Q: The target is UPF0102 protein F2799_07665, from an Actinomycetes bacterium.

Target sequence: MHRRAKLGQAGEDFALKHYETAGYSLVAQNARTRLGELDLIVTRPGVLVFVEVRTRRAGSSNPLESIDRRKALQVRRTAGQWLAANTTPSGISELRIDAVGITVDSSGHLASLECLEGAL

Starting binder sequence: MSEEEKAIEKAEELLEKAKEKGIDIEVEIEKKEGYYRLLVYLNGKPVIDVPIKAENLNENSKPVYSPDPSQSERFQIQKSIMILEALKEEIE

Co-folded model of the target and the binder:
């Protein structure tokens, strides 16, 4: 049980449920590579998605405003390392890197979720 | 620049960097009937194995390669580019 990143973990859990509701299955969560960590990797028939999740408390700035070009490139390169080290699902014709911005209210509930498909 | 040309360029950049650092990376371009195959090994383990259409390497050949039916040719090229980028970053 990790206690140090409850807000971030809550955000990742909300993001995962979003994808599961849309018909995706989890491939990996918090996957480590030599170049960094990937928040979520999900798949559905024909599609493999690497997901960067940014979480803030409701009322602060937009969580996705903090993703700059350097962070986007880092996520892409970390995904490349994962691809080099791991078997991908069969039948993939689309690879995406999505950014998901999540805000959580003071009670710990989801306040907003914004998904930018293929943004990175 | 086409995705195939980008993959070849990234592989050549990686090989040059690896030679400078003395890192065991091997790049092979195998000639097939009507296409080429780009192979990249890291410490003897294959990490890239993708078709490259002949028109990108040799004007005299027509592409006849049919990609793995379970995965699209586009995905295979995209994956290769991302892997090559990651490998280059690791050796820097």
């Amino acid at each position: 049980m990790h206690r140090r990143a409850k807000l971030g973990q809550a955000g990742e859990d909300f993001a995962l449920k979003h994808y599961e509701t849309a018909g995706y299955s989890l491939v990996a969560q918090n996957a480590r590579t030599r170049l960094g960590e990937l928040d979520l990797i999900v798949t559905r028939p024909g599609v493999l998605v690497f997901v960067e999740v940014r979480t803030r408390r409701a009322g602060s700035s937009n969580p996705l405003e903090s993703i700059d070009r350097r962070k986007a490139l880092q996520v892409r390169r970390t995904a490349g390392q994962w691809l080099a080290a791991n078997t991908t699902p069969s039948g993939i014709s689309e690879l995406r890197i999505d950014a998901v911005g999540i805000t959580v209210d003071s009670s710990g509930h989801l306040a907003s979720l914004e998904c930018l498909e293929g943004a990175l | 620049m086409s995705e195939e040309e980008k993959a070849i360029e990234k592989a050549e950049e990686l090989l040059e960097k690896a030679k400078e650092k003395g890192i065991d990376i091997e790049v092979e371009i195998e000639k097939k009937e009507g296409y080429y195959r780009l192979l990249v090994y890291l410490n003897g383990k294959p990490v890239i194995d993708v078709p490259i259409k002949a028109e990108n390497l040799n004007e005299n050949s027509k592409p006849v390669y049919s990609p793995d039916p379970s995965q699209s040719e586009r995905f295979q090229i995209q994956k290769s580019i991302m892997i090559l980028e990651a490998l280059k970053e690791e050796i820097e």

Every structure and outcome discussed here is a computed prediction, not a measurement.

What does Q76L/E89A do in the binder's second helix?

A: It is predicted to be beneficial and becomes the baseline. Binder position 76 has no steady target contact as glutamine or leucine. E89 lay against target L35 and R77, while alanine keeps only R77. Both replacements generally favor a helix, which may help, but their effects cannot be separated.

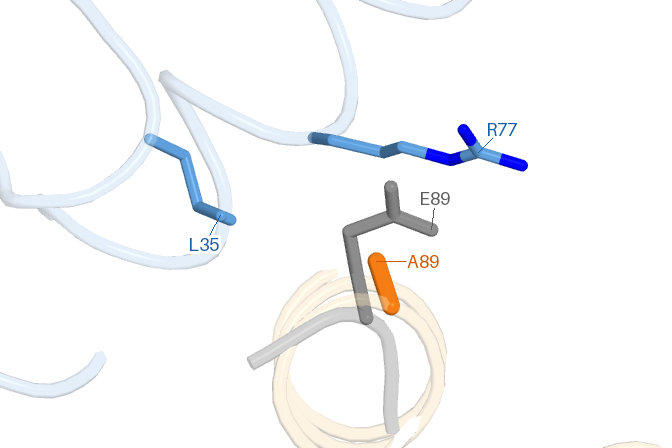
E89A beside target L35 and R77, with the old side chain gray, the new one orange and target residues blue. Here and below, any dashes link polar atoms that lie close in one sampled model; the description keeps to bonds found in a majority of the models.

Q: What about F75L, in the same helix?

A: That replacement is inferior by the score, so the baseline stays. F75 rests on target T88, I92, S93 and L95. Leucine loses T88, and although binder K79 gains a hydrogen bond there, binder Q71 and S72 lose theirs to the target's loop. The broad ring probably fills this site better.

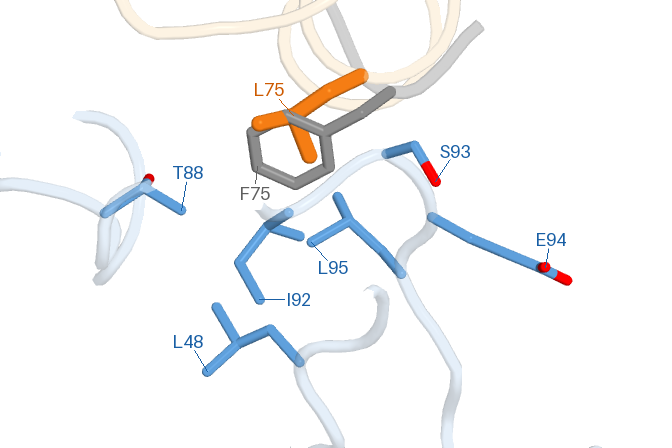
F75L with target L48, T88, I92, S93, E94 and L95.

Q: How does A54P/M82L fare?

A: Superior by the score, it is carried forward. Binder loop position 54 has no steady contact before or after. At 82, leucine retains methionine's contacts with target R76, L83 and L95, trading A79 and G80 for I97. Binder Q78 also reaches target L95, and binder A86 meets target R77. Leucine may suit this largely nonpolar patch, though the proline could contribute by stiffening its loop.

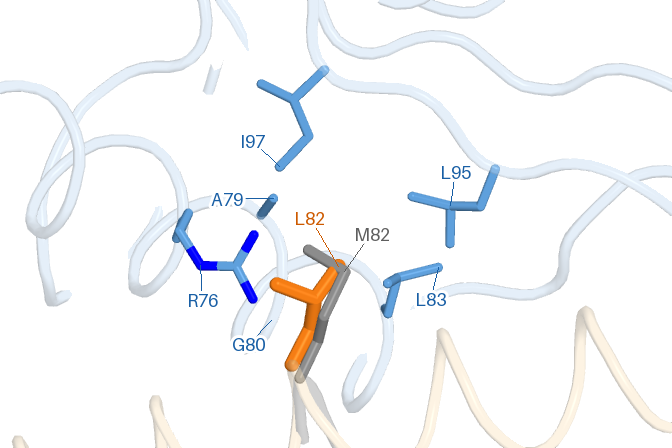
M82L among target R76, A79, G80, L83, L95 and I97.

Q: And S70D, in the loop before the second helix?

A: It is predicted to be deleterious and is dropped. S70 made a backbone-to-backbone hydrogen bond with target G91, whereas aspartate only grazes G91 and I92. Binder Q71 also loses contact with target S90 and I92. A negative charge may be poorly suited to this uncharged stretch.

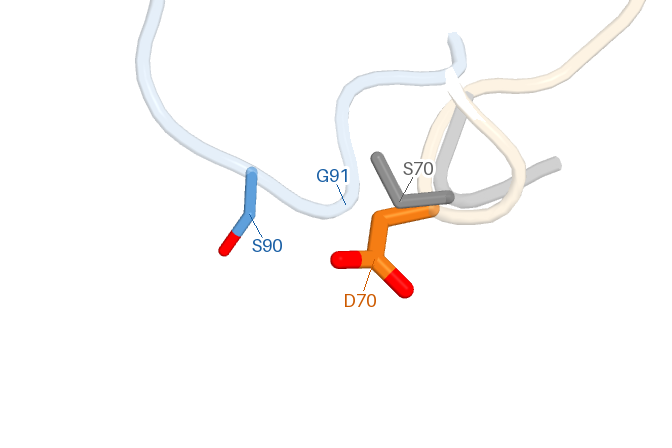
S70D near target S90 and G91.

Q: What happens with F75E/E90N?

A: This step is far inferior by the score and is discarded. In the baseline, F75 covers target L48, T88, I92, S93 and L95, while binder E90 touches target L35 and hydrogen-bonds to Q81. The variant cannot be placed reliably, so its contacts are unknown. Putting a charge into the mostly hydrophobic site at 75 is a plausible cause, but it is not tested alone.

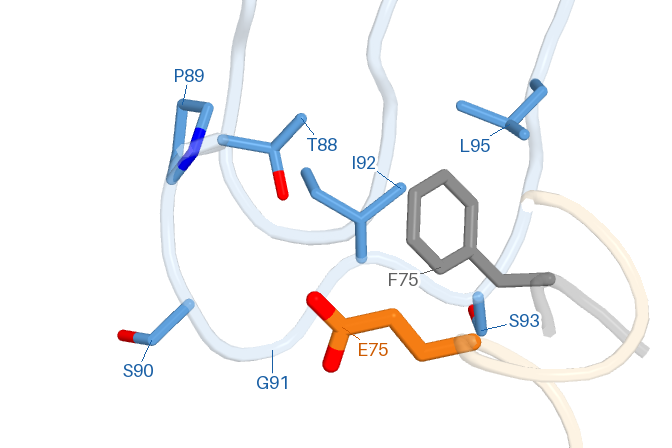
F75E with target T88 through S93 and L95.

Q: What of A89L/E90S, near the binder's C-terminus?

A: The pair is predicted to be strongly deleterious, leaving the baseline unchanged. Leucine at 89 touches target R77, just as alanine did. Serine at 90 loses both target L35 and the hydrogen bond to Q81. The extra bulk finds no new partner, and serine seems too short to replace glutamate.

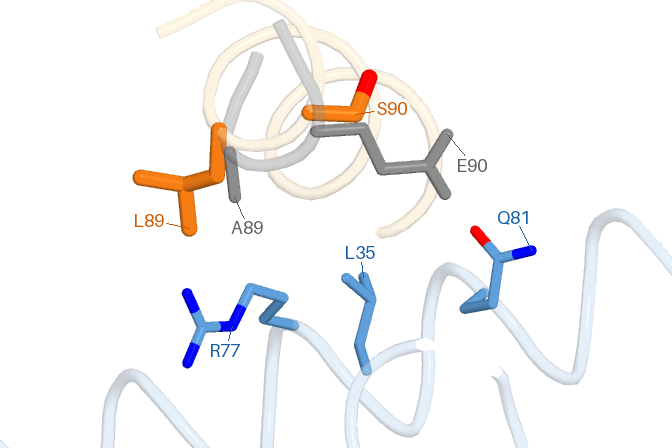
A89L/E90S with target L35, R77 and Q81.

Q: How does R74H/A89G compare?

A: It is inferior by the score and is not kept. R74 only brushed target S93, and histidine hydrogen-bonds to that residue's backbone. Glycine at 89 nearly loses target R77, although binder E92 gains a salt bridge to it. Glycine's tendency to loosen helices may outweigh the new bonds.

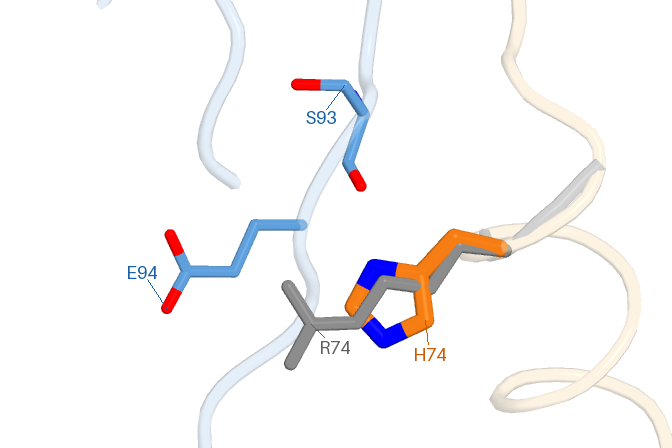
R74H beside target S93 and E94.

Q: What does V47K do in the binder's third strand?

A: The replacement is predicted to be deleterious, so valine stays. Neither side chain steadily touches the target, yet binder S70 loses its bond to target G91, and Q71 loses target S90 and I92. Valine suits strands, so an indirect effect through the binder's fold is possible.

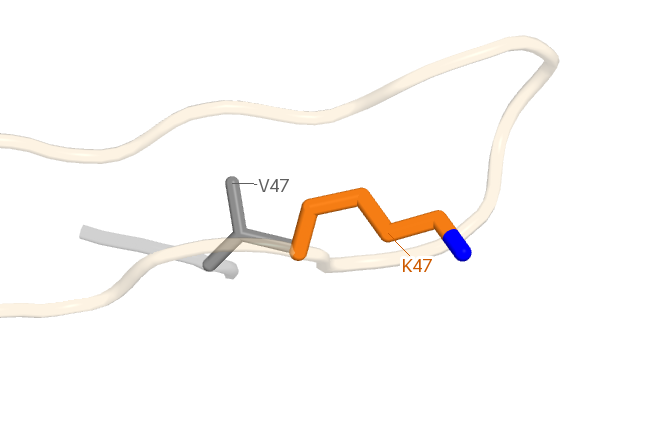
V47K, with no target residue close enough to draw.

Q: And the neighboring loop replacements S70P/Q71E?

A: Together they are inferior by the score and are set aside. Proline, which has no backbone NH, loses serine's bond to target G91. Q71 hydrogen-bonded to target T88 and the backbones of P89, G91 and I92, but glutamate hardly touches T88. Binder S72 also loses its backbone bond to target I92. Glutamate cannot donate hydrogen bonds to carbonyls as glutamine can, which may contribute.

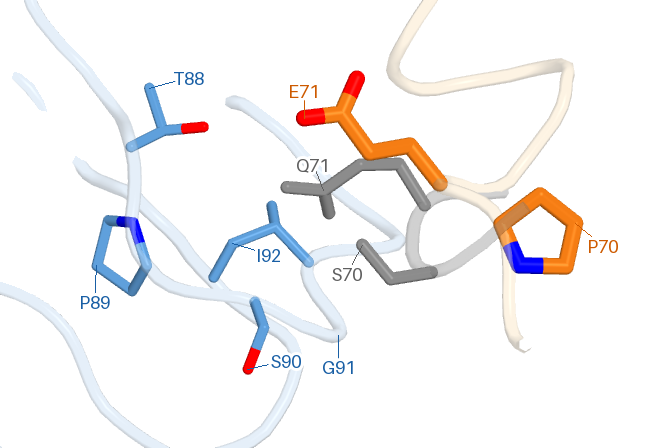
S70P/Q71E beside target T88 through I92.

Q: Is S70A/E90D any different?

A: This too is predicted to be deleterious, and the baseline holds. Alanine preserves the backbone bond to target G91. Aspartate at 90 forms a salt bridge with target R34 but gives up L35 and Q81. Keeping the charge may not make up for a shorter reach, though either replacement could be responsible.

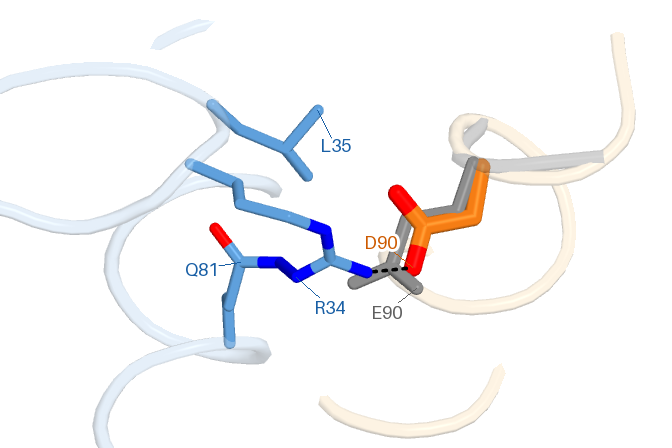
E90D with target R34, L35 and Q81.

Q: What comes of L82W/E90L?

A: By the score it is inferior, and it is dropped. Tryptophan keeps leucine's partners and adds target F50 and A79. Leucine at 90 lies against target R34 and L35 but cannot hydrogen-bond to Q81, and binder A86 loses target R77. Crowding or the missing polar bond could offset the wider contact.

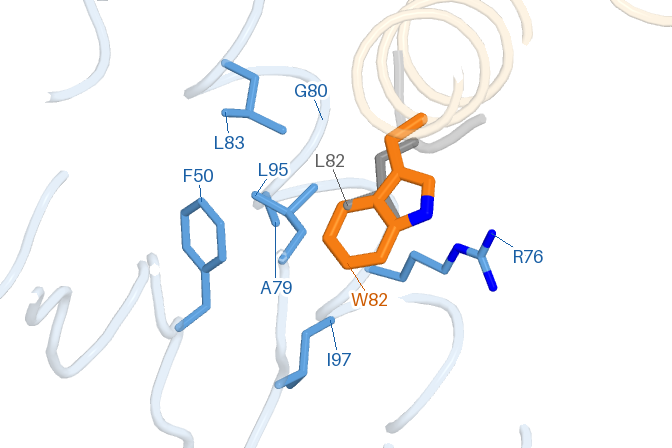
L82W among target F50, R76, A79, G80, L83, L95 and I97.

Q: How about Q71Y/K79W?

A: The step is predicted to be deleterious and is not retained. Tyrosine still hydrogen-bonds to target T88 and P89 and touches S90 and I92, but lacks glutamine's bonds to the G91 and I92 backbones. Tryptophan at 79 touches target L83, as lysine did. The larger rings appear to add little that the flexible side chains did not supply.

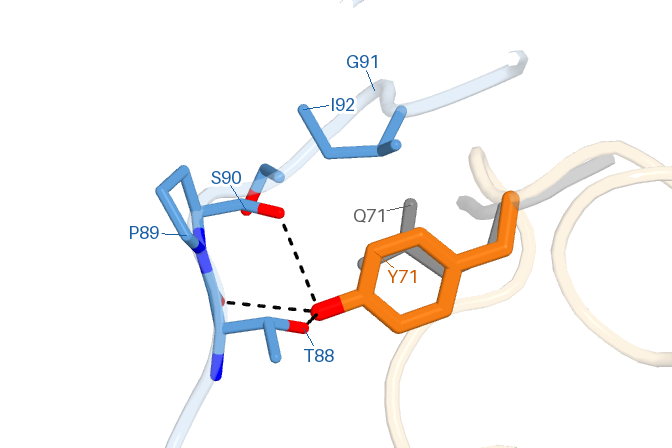
Q71Y beside target T88 through I92.

Q: What does I83V/E85I do within the second helix?

A: It is far inferior by the score, so both original residues remain. Binder I83 touched target L83 and A84, while the shorter valine reaches only A84. Isoleucine at 85 rests on target R77 in place of glutamate's salt bridge with R76. Lost packing and lost charge pairing may both matter.

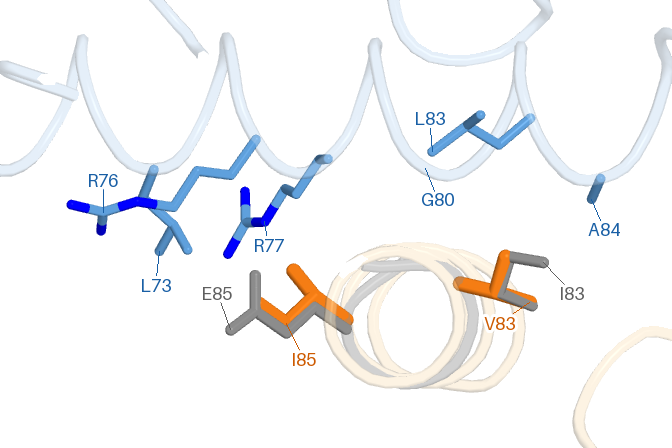
I83V/E85I with target L73, R76, R77, G80, L83 and A84.

Q: And K79W/A86Y?

A: This combination is predicted to be neutral, and the baseline is unchanged. Position 79 again keeps target L83. Tyrosine at 86 retains alanine's contacts with target G80 and Q81, exchanging R77 for L35 and A84. Binder E92 gains a salt bridge with target R77, but binder E90 loses L35 and Q81, and S70 loses its bond to G91. Gains and losses may roughly cancel.

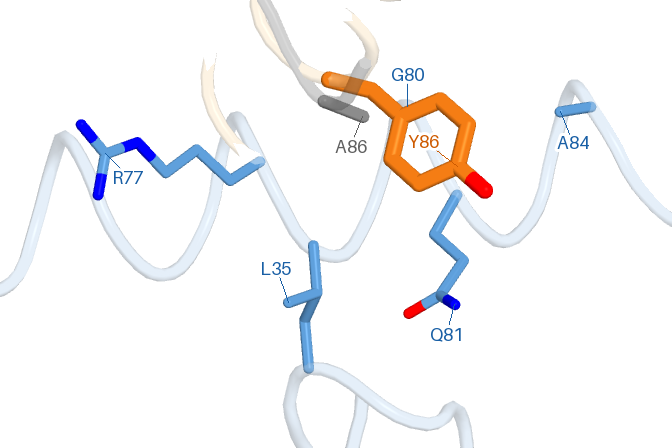
A86Y with target L35, R77, G80, Q81 and A84.

Q: What is the result of R74Q/E85L?

A: It is predicted to be strongly deleterious and is discarded. Glutamine at 74 skims target S93 much as arginine did. Leucine at 85 touches target R76 but cannot form the salt bridge. Both steps that remove that bridge fall far behind, suggesting that the charge matters, although each includes another replacement.

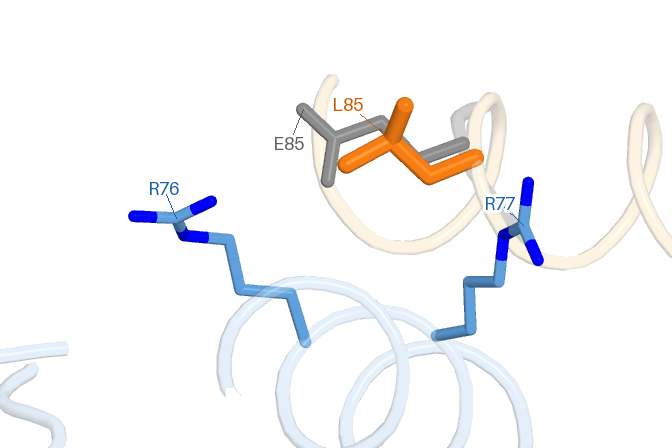
E85L beside target R76 and R77.

Q: What about S70L?

A: It is superior by the score and becomes the baseline. Leucine gives up the backbone bond to target G91 and only lightly touches S90, G91 and I92. Elsewhere, binder P54 now meets target N86, and binder E55 hydrogen-bonds to target T87, so the benefit may come from a shift in how the binder sits. Q71 loses contacts with target P89, S90 and I92, as in several inferior steps. Neither those losses nor the missing G91 bond therefore seems enough to explain the earlier outcomes.

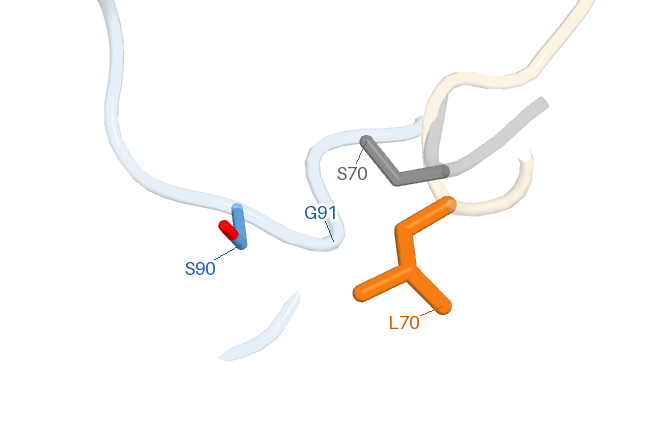
S70L near target S90 and G91.

Q: How does L42H, in the binder's second strand, fare?

A: The replacement is predicted to be deleterious, so leucine stays. Position 42 has no steady target contact either way, but the new contacts of binder P54 and E55 disappear. A more polar residue may disturb the binder's own packing.

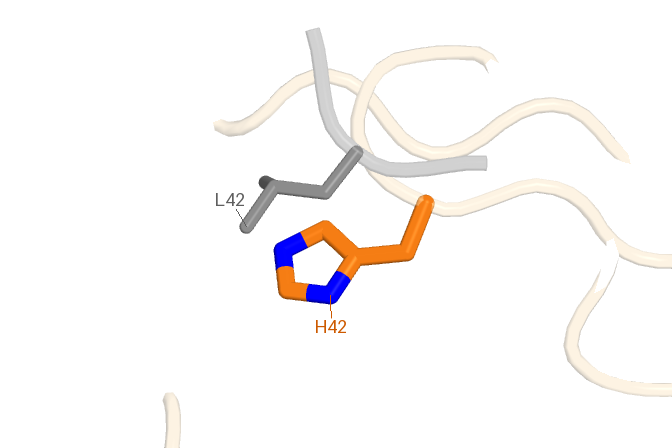
L42H, with no target residue close enough to draw.

Q: And P46W, in the third strand?

A: By the score it is far inferior, and it is not kept. Proline had no steady target contact, while tryptophan reaches target A84. Binder P54 and E55 again lose target N86 and T87. The bulky ring may displace the binder, or proline may be needed to shape the strand.

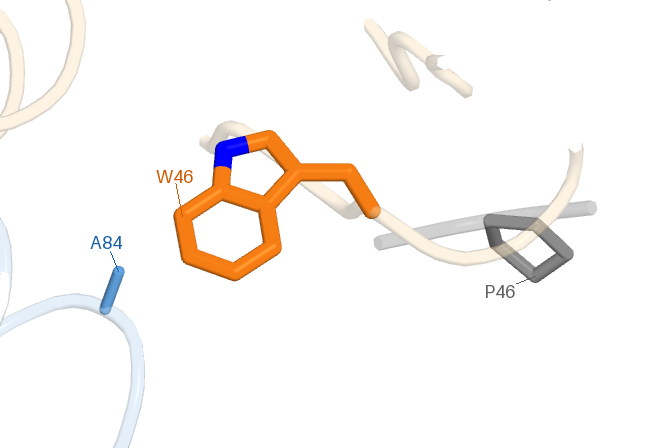
P46W near target A84, with the old binder laid onto the new pose.

Q: What does I29S do in the first strand?

A: It is predicted to be strongly deleterious and is dropped. Neither residue steadily touches the target, and the same P54 and E55 contacts vanish. The contacts alone do not explain so large an effect; a small polar residue may leave the binder's core poorly filled.

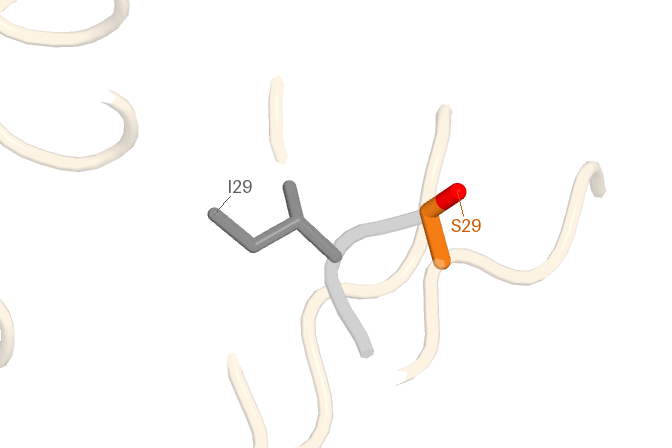
I29S, with the old binder laid onto the new pose and no target residue close enough to draw.

Q: Which design is best overall?

A: The one carrying A54P/S70L/Q76L/M82L/E89A, which is far superior to the start by the score and has a confidently predicted interface.

Final sequence: MSEEEKAIEKAEELLEKAKEKGIDIEVEIEKKEGYYRLLVYLNGKPVIDVPIKPENLNENSKPVYSPDPLQSERFLIQKSILILEALKAEIE

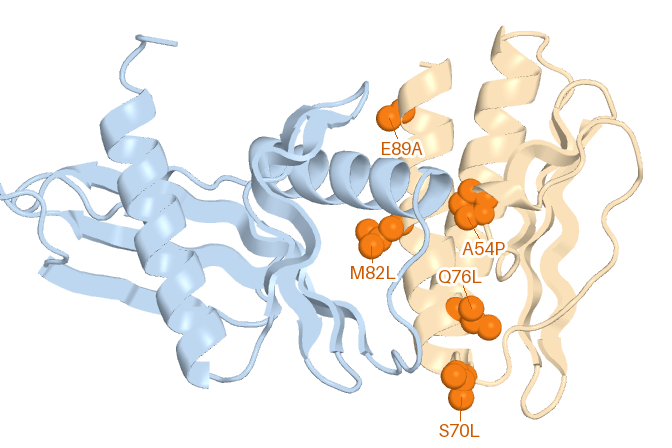
The final complex, with the target pale blue, the binder pale orange and the side chains that differ from the start as orange spheres.

Q: What does this target want from a binder?

A: The predictions favor a helix with a hydrophobic center. Binder F75 lays an aromatic ring on target T88, I92, S93 and L95. Binder L82 fits against target R76, L83, L95 and I97, while binder K79 and I83 also cover target L83. Small residues at binder 86 and 89 suffice beside target R77.

Around that center, they favor glutamates: binder E85 pairs with target R76, and binder E90 pairs with target R34 and hydrogen-bonds to Q81. Binder S72 and Q78 bond to the backbones of target S93 and L95. Leucine is preferred at binder 70, accompanied by P54 packing on target A85 and N86 and by E55 bonding to T87. Apart from 70 and 75, these preferences rest on contacts or paired replacements, so they are less certain.

The predictions argue against shrinking or charging F75, removing the charge at 85, shortening E90, placing aspartate at 70, or adding bulk merely to gain contacts. They also favor leaving binder I29, L42, P46 and V47 intact, even though none steadily touches the target.